The target is Nuclear protein SET, from Alteromonadales.

Target sequence: MEEFSVQDHTQDLEFVRSATLSTIVNTEIRPSALHGFGLHATAPIAAGTLLCVLDGQVMPIAHYQKMEAQIGPSLGPFRKYVYMECNYLDNQTLLARNFRTSYSYINHARDANTELVRHPLRLVALRDIAADEEMTVDYRKEQLSDDYLNDPAKQFL

Starting minibinder sequence: MSEEIKEFFKMLSEVVKIEIENGGELVTSRETLKKIFDLGVKILEEEYGIDMSQLKEKIKKAPDEALNEELMIAIVNLYVLIWNLAEQQ

In silico complex, binder last:
């Protein structure tokens, strides 16, 4: 059974202070032609540009499951709001975010203009993105996280 | 567990109970949601030394028609953070 140390949790919370609410420069949230609201470039973005490093609390998947099972039922209809977004860092470790960031507003498209790249987990422009163009990511590249996504307590778009 | 943490958990559980009784519709007043939000922020800032200024600014800038839901999302995740911190003790 993996032990989740206080020091690791404190480090994650300091990261939350500075990064969970991070933004992507030269973007803004606007109504989307694809879905709801989406993140749009306000200036041209060159292919290969580092848009952001994804952040959040680092925790074992087992810790997330235990915590969610303990607190989720008490939240009733608001259980769906627990950790709005997660990404896998590896097959045993989540990067979980409590609050929305600029990345949260990036909609899915199959011919996406951004991608997630690992080590560290970061968002990069796949091609030149014009001013006023909506930024998109192909969530199918997250398919290795399907077991997490099929968690009955948590779903994301 | 501090008295503020106990109060925060109690206030949240009362909101959840009311919302279950009203079919899961968010009927809790904005004033009440703001009080709970402010208490959760105070706990993280004063007891755990976490800078919440960016979250406070985001809530302040939220569109009026979305503010109640944004407050509720924030409250749930303040609860998650506080629960995790209190559990480690």
């Amino acid at each position: 059974m993996e032990e989740f140390s206080v020091q690791d949790h404190t480090q994650d919370l300091e990261f939350v202070r500075s990064a969970t609410l991070s933004t992507i420069v030269n973007t803004e949230i606007r109504p989307s032609a694809l879905h709801g609201f989406g993140l749009h470039a306000t200036a041209p973005i060159a292919a290969g540009t580092l848009l952001c490093v994804l952040d959040g609390q680092v925790m074992p998947i087992a810790h997330y499951q235990k915590m969610e099972a303990q607190i989720g039922p008490s939240l009733g209809p608001f259980r769906k709001y627990v950790y709005m977004e997660c990404n896998y860092l590896d097959n045993q470790t989540l990067l979980a975010r409590n609050f929305r960031t600029s990345y949260s507003y990036i909609n899915h498209a199959r011919d996406a203009n951004t991608e997630l790249v690992r080590h560290p987990l970061r968002l990069v422009a796949l091609r030149d993105i014009a001013a006023d163009e909506e930024m998109t990511v192909d969530y199918r590249k997250e398919q290795l996280s399907d077991d997490y996504l099929n968690d009955p307590a948590k779903q994301f778009l | 567990m501090s008295e503020e943490i106990k109060e925060f958990f109690k206030m949240l559980s009362e909101v959840v109970k009311i919302e279950i009784e009203n079919g899961g519709e968010l009927v809790t007043s904005r004033e009440t949601l703001k009080k709970i939000f402010d208490l959760g922020v105070k706990i993280l800032e004063e007891e755990y030394g976490i800078d919440m200024s960016q979250l406070k600014e985001k809530i302040k800038k939220a569109p009026d028609e979305a503010l109640n839901e944004e407050l509720m999302i924030a409250i749930v995740n303040l609860y998650v953070l506080i629960w995790n911190l209190a559990e480690q003790q």

All structures and outcomes here are computed predictions, and none has been measured.

Q: What do L78G, L81I and Q88E do to the starting design?

A: Predicted binding is essentially unchanged. In the binder's fourth helix, Ile81 lies against the target's Asn98 and Phe99 just as leucine does. Gly78 gives up only a faint touch on Phe99, and position 88 makes no lasting contact either way. The starting sequence remains the working design.

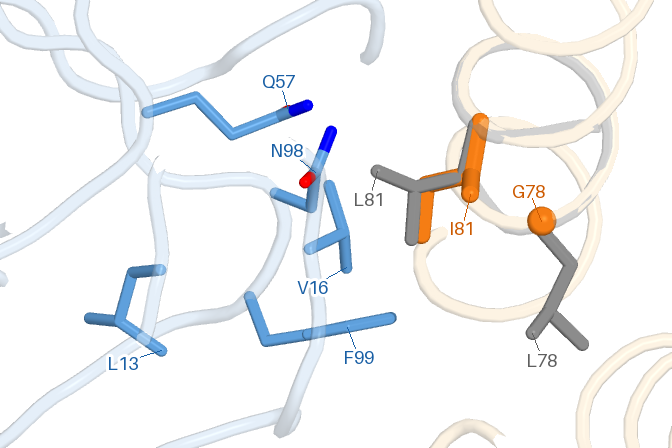
L81I and L78G near the target's Asn98 and Phe99, with old side chains gray, new ones orange and target residues blue. The close-ups each come from a single predicted structure, whose polar contacts are dashed; the text follows the consensus of the predictions, so the two can differ.

Q: How does a candidate with E19N, Y48F and Q88L fare?

A: It comes out about level in the prediction and is not kept. In the first helix, Asn19 meets the target's Phe78 as glutamate does, suggesting that this contact needs no charge. Phe48 loses a marginal contact with the target's Arg17, and Leu88 stays clear of the target.

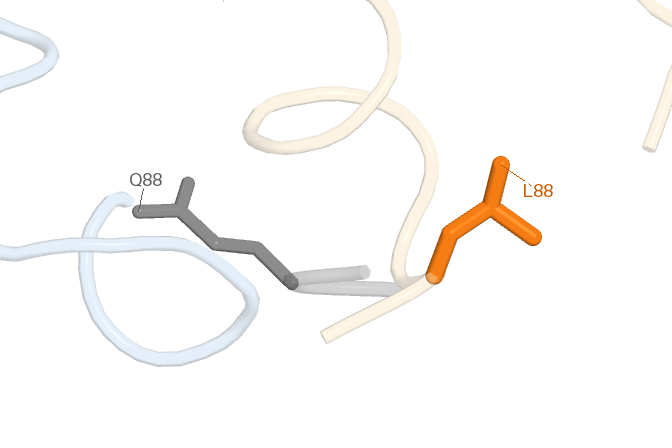
Q88L, with the old binder laid onto the new pose and no target residue close enough to draw.

Q: What is the effect of I50A, in a binder loop?

A: The predicted effect is neutral. Ile50 rests against the target's Leu13 and Arg17, whereas the small alanine only grazes Arg17. That hydrophobic contact appears to contribute little, and the working design stands.

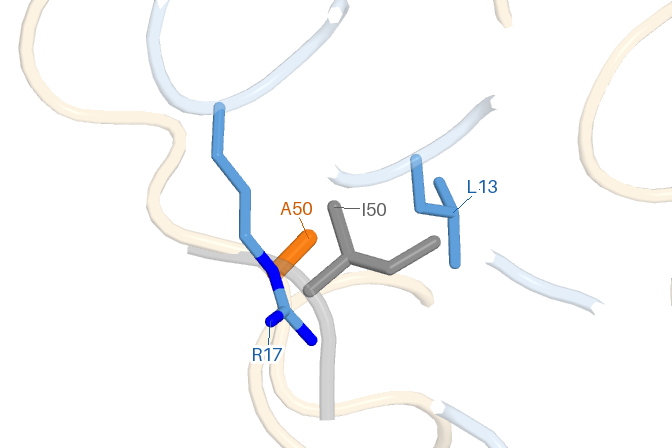
I50A beside the target's Leu13 and Arg17.

Q: And I50V at the same position?

A: Predicted binding is about the same. Valine, one carbon smaller than isoleucine, keeps contact with the target's Arg17 but lets go of Leu13. The position seems tolerant of smaller side chains, though Ile50 stays.

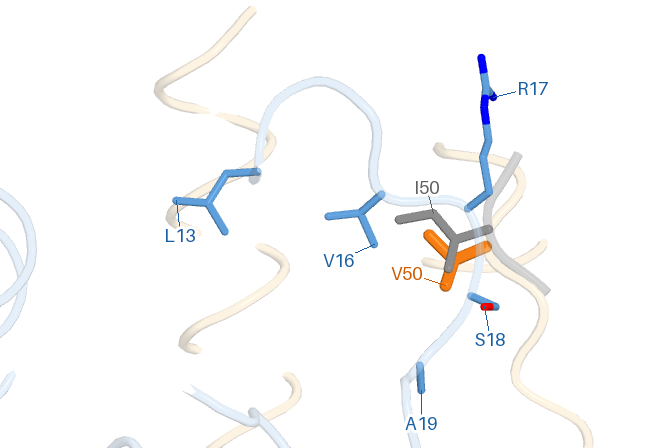
I50V with the target's Leu13, Val16 and Arg17.

Q: What happens with L26I, L55M and E69N together?

A: Predicted binding is weaker, so the candidate is dropped. Ile26 and Met55 preserve the contacts with the target's Phe78 and Phe99, respectively. Asn69, shorter than glutamate and uncharged, loses the hydrogen bond to the target's Tyr81. That is a plausible cause, but the binder's Asn77 also leaves Phe99, and no change is tested alone.

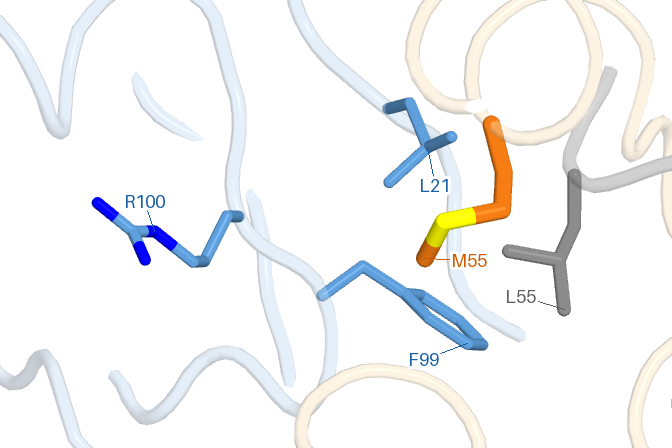
L55M among the target's Leu21, Phe99 and Arg100.

Q: What does L55Y do in the third helix?

A: It leaves predicted binding much as it is. Tyrosine takes over leucine's contact with the target's Phe99, so there seems to be room for a ring. Elsewhere, the binder's Glu70 gains a hydrogen bond to the target's Tyr105 while its Asn84 loses one to Tyr83. Leu55 is retained.

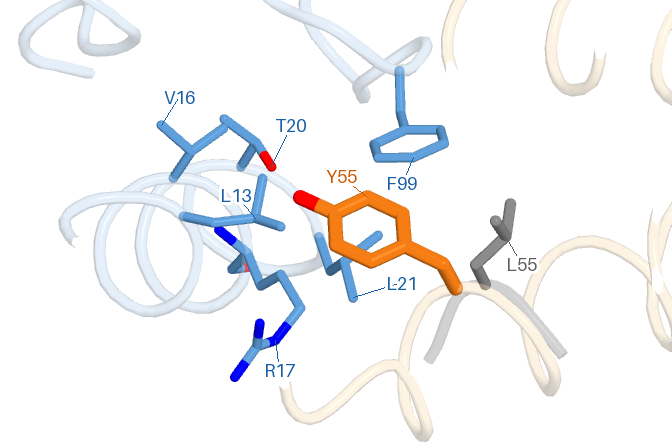
L55Y with target residues including Thr20, Leu21 and Phe99.

Q: How does V80A, in the fourth helix, compare?

A: The prediction puts it about even with the working design, which stays. Val80 nestles among the target's Met67, Ile71, Val82 and Tyr83, while alanine only brushes Met67 and Ile71. The binder's Met52 newly reaches the target's Phe99, which may offset the loss.

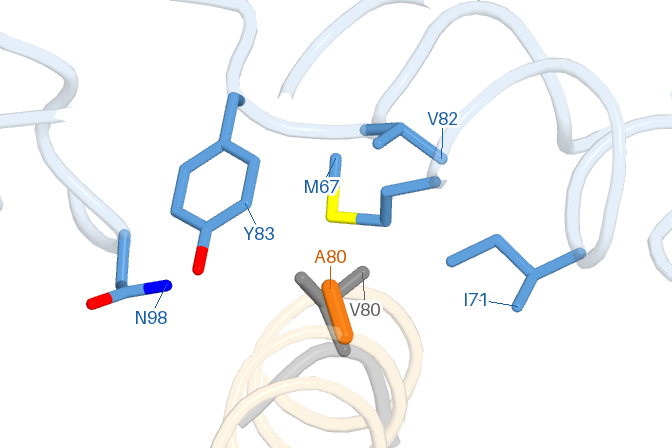
V80A amid the target's Met67, Ile71, Val82 and Tyr83.

Q: What does A66R do in that same helix?

A: It is predicted to boost binding greatly. Alanine has no lasting contact and arginine only skims the target's Phe15, so direct contacts do not explain the gain. The binder settles differently, however: its Gln54 hydrogen-bonds to the backbone of the target's Ser22, its Glu69 leans on Tyr81, and its Val80 trades Ile71 for Asn98. The long, charged side chain may act indirectly by favoring this placement. This becomes the working design.

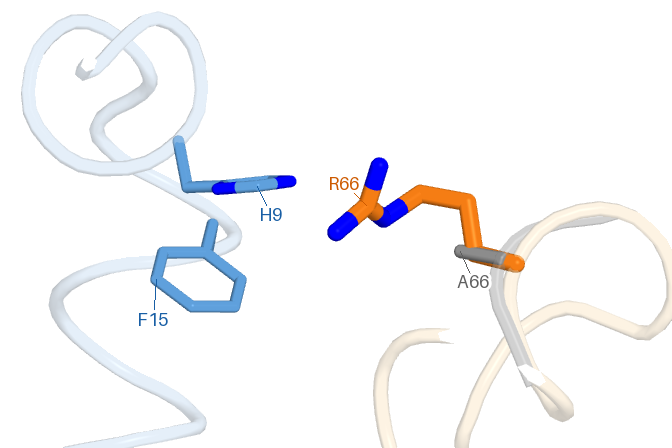
A66R near the target's His9 and Phe15, with the old binder laid onto the new pose.

Q: With Arg66 in place, what follows from L55M, V76K and N84L?

A: Predicted binding is much reduced, and the candidate is set aside. Val76 sits in a hydrophobic patch formed by the target's Leu75, Tyr81 and Val82, which probably suits a charged lysine poorly. The binder docks in a different arrangement, with Lys76 by the target's Asn98 and Phe99. Met55 leaves Phe99, and Leu84 cannot keep asparagine's hydrogen bond to the target's His63. The changes' separate shares are unknown.

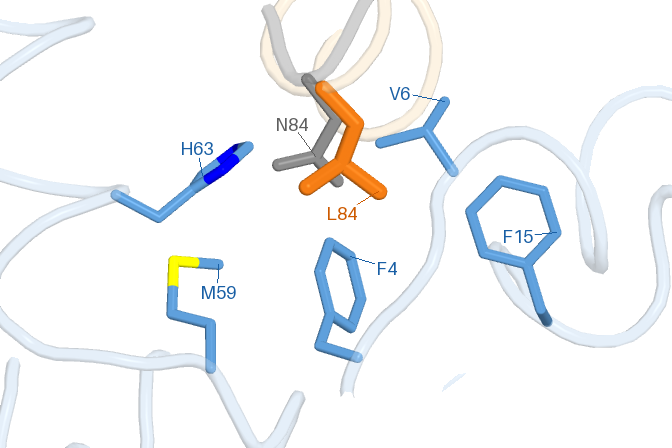
N84L with the target's Phe4, Val6, Met59 and His63, the old binder laid onto the new pose.

Q: What about M72Y, I73T and V76M?

A: This candidate comes out far behind in the prediction and is discarded. The original residues form a hydrophobic face around the target's Tyr81, extending to Phe78, Leu75 and Val82. Now the binder sits differently: Tyr72 and Thr73 lose hold of the target, and Met76 moves to Asn98 and Phe99. Together, the bulkier and more polar replacements probably spoil the fit.

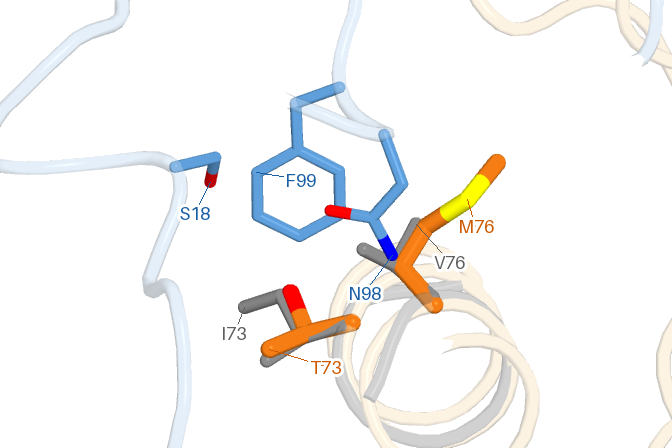
V76M and I73T near the target's Ser18, Asn98 and Phe99, with the old binder laid onto the new pose.

Q: How do R66H, L81P and Q88R affect the working design?

A: The predicted effect is strongly negative, and none is kept. His66 makes no lasting contact, and Arg88 loses glutamine's hydrogen bond to the backbone of the target's Val58. Pro81 gives up leucine's contact and backbone hydrogen bond with the target's Gln57, touching Leu13 instead. Proline tends to distort helices, but removing Arg66 could also account for the loss.

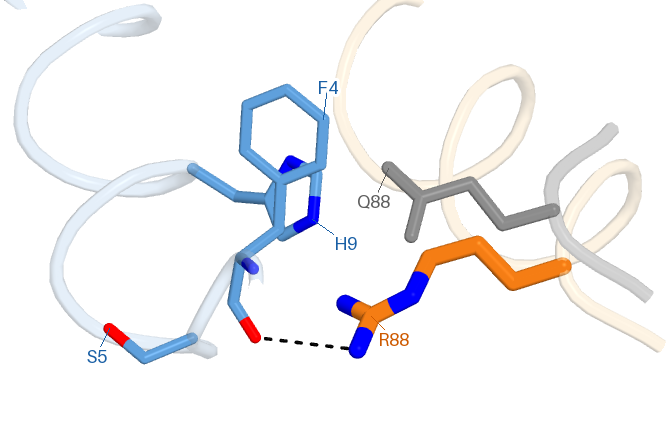
Q88R near the target's Phe4, Ser5 and His9, with the old binder laid onto the new pose.

Q: What is the result of N84E alone?

A: It is predicted to diminish binding, so Asn84 stays. Glutamate keeps the hydrogen bond to the target's His63 and the contact with Met67, but loses Met59. The binder also moves, breaking its Gln54 bond to the target's Ser22 while gaining contacts with Phe37. The longer, charged side chain may fit this particular arrangement less well.

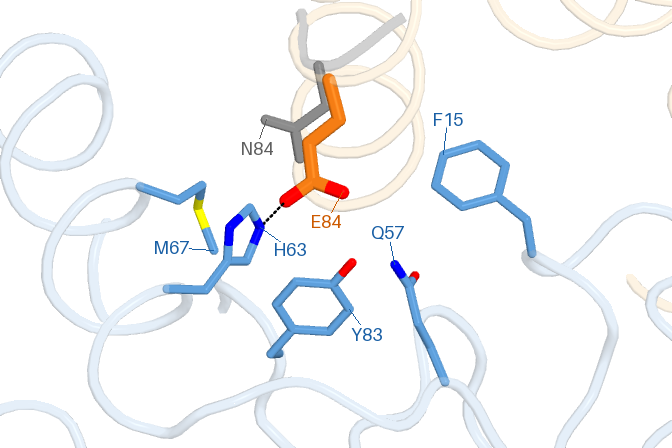
N84E with the target's His63, Met67 and Tyr83, the old binder laid onto the new pose.

Q: What does V80M do?

A: Predicted binding is weaker, and valine is retained. Methionine keeps the target's Val82 and reaches Met67 and Ile71, but leaves Asn98. The binder's Gln54 also loses its bond to the target's Ser22. Since alanine is tolerated here in the starting design, extra bulk may be harder to accommodate than a gap.

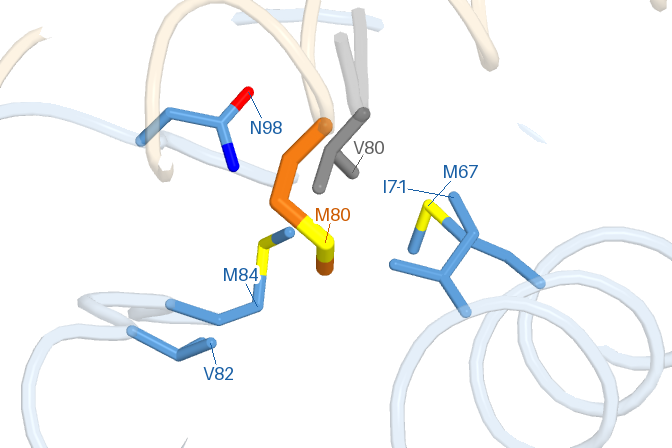
V80M among the target's Met67, Ile71, Val82 and Asn98.

Q: How does the combination L55V, M72A and V76M perform?

A: It comes out behind in the prediction and is not adopted. Val55 still meets the target's Phe99. Ala72 keeps the target's Tyr81 but loses Phe78, while Met76 reaches Phe78 and Tyr81 at the expense of Leu75 and Val82. The original Met72 and Val76 probably cover this hydrophobic surface more completely.

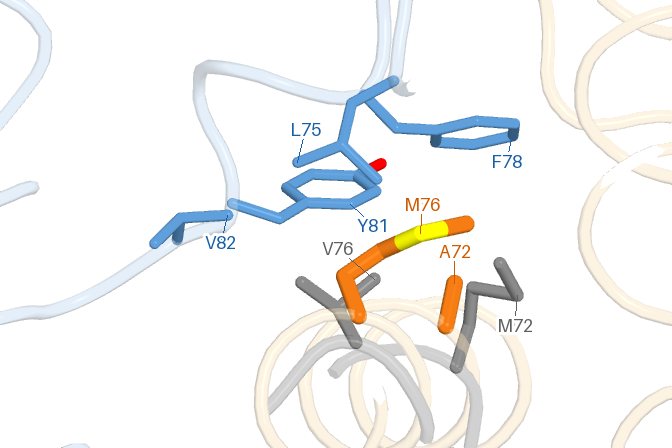
V76M and M72A against the target's Leu75, Phe78, Tyr81 and Val82.

Q: What comes of L78I, L85V and E87R?

A: Predicted binding is sharply reduced, leaving the working design as it is. Ile78 sits more firmly against the target's Phe99, but Val85 loses Gln57 as the binder moves. Reversing the charge at position 87 removes a salt bridge to the target's Lys66, and arginine only grazes Gln70. Repulsion may contribute, as may placing beta-branched residues in a helix.

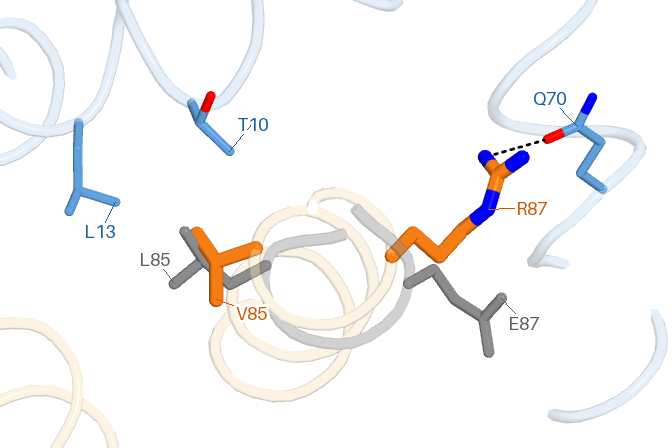
E87R and L85V near the target's Thr10, Leu13 and Gln70, with the old binder laid onto the new pose.

Q: What do K58Y, N84E and E87Q do together?

A: Predicted binding is improved, and this becomes the working design. In the third helix, Lys58 lies by the target's Ser18 and Ala19. With the binder repositioned, Tyr58 instead hydrogen-bonds to Arg100 and rests against Arg100, Thr101 and Tyr105, a surface well suited to a ring with a hydroxyl. Glu84 bonds to the target's Tyr83 rather than His63, and Gln87 gives up the salt bridge. Because N84E alone is unfavorable, the gain probably depends on one or both of its companions.

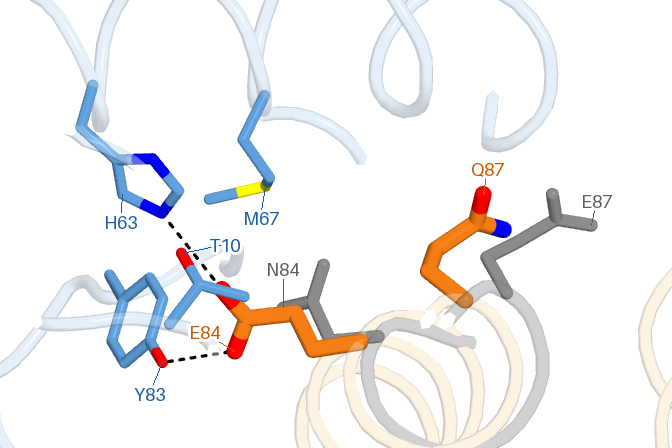
N84E and E87Q with the target's Thr10, His63, Met67 and Tyr83, the old binder laid onto the new pose.

Q: On that background, what do L12W, W83A and Q88T do?

A: Predicted binding is far weaker, and the candidate is dropped. Trp12 adds contact with the target's Leu75 and Phe78, although the binder's Leu26 leaves Phe78. Thr88 loses only faint contacts. Ala83 cannot replace the broad tryptophan ring lying across the target's Met67, Gln70 and Ile71, the likeliest, though unproven, source of the loss.

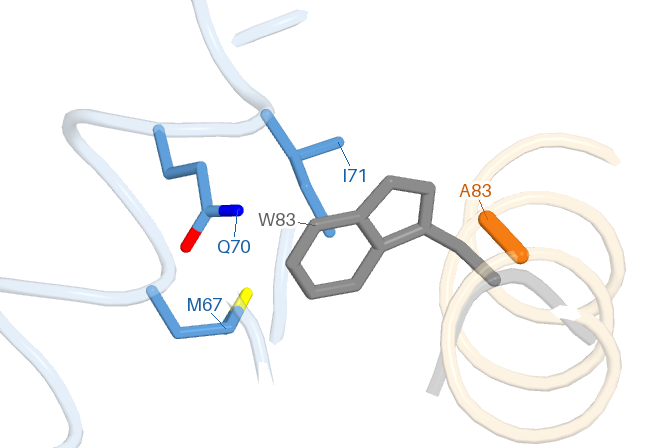
W83A opposite the target's Met67, Gln70 and Ile71.

Q: What is the effect of E19D, M52K and E84D?

A: The predicted effect is heavily negative, so none is carried forward. Asp19 still meets the target's Phe78. Lys52 swaps methionine's hydrophobic contact with the target's Phe99 for a hydrogen bond to Asn98. The shorter Asp84 touches the target's Met67 but misses the bond to Tyr83. The binder moves and its Tyr58 loses the bond to the target's Arg100, so several losses probably add up.

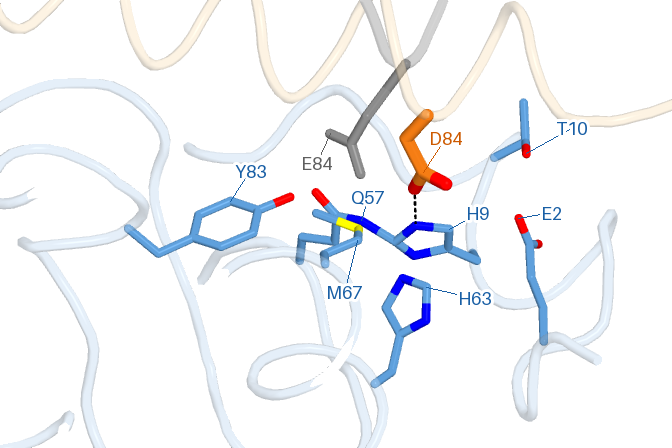
E84D with target residues including His63, Met67 and Tyr83.

The best design overall carries K58Y, A66R, N84E and E87Q. Its modelled interface is confident, and its predicted binding is much stronger than that of the start.

Final sequence: MSEEIKEFFKMLSEVVKIEIENGGELVTSRETLKKIFDLGVKILEEEYGIDMSQLKEYIKKAPDERLNEELMIAIVNLYVLIWELAQQQ

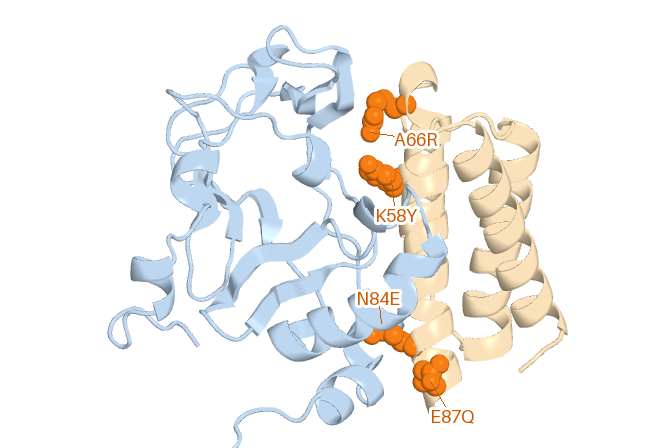
The whole final complex, with the target pale blue, the binder pale orange and side chains that differ from the start as orange spheres.

The predictions favor a largely hydrophobic face on the binder's fourth helix. Met72, Ile73 and a compact Val76 cover the target's Tyr81 and its neighbors, a small Val80 fits by Met67 and Val82, and aromatic Tyr79 and Trp83 lie over Ile71. The binder's Met52, Leu55 and Leu81 give the target's Phe99 nonpolar company.

Polar partners border this face. The binder's Glu69 bonds to the target's Tyr81, Asn77 to the backbone of Tyr81 and Tyr83, and Glu84 to Tyr83, though Glu84 is favored only alongside Tyr58 and Gln87. The binder's Tyr58 and Glu70 both engage the target's Arg100 and Tyr105. Arginine at binder position 66 is the one change shown to help alone, even though it ends up against the target's Phe37 and near the like-charged Arg100. Smaller side chains at 50 and tyrosine at 55 are tolerated in the starting design.

The predictions disfavor methionine at binder position 80. From combined changes only, they also argue against long or charged residues at 76, shortening 69, 72, 83 or 84, proline at 81, and positive charge at 52 or 87.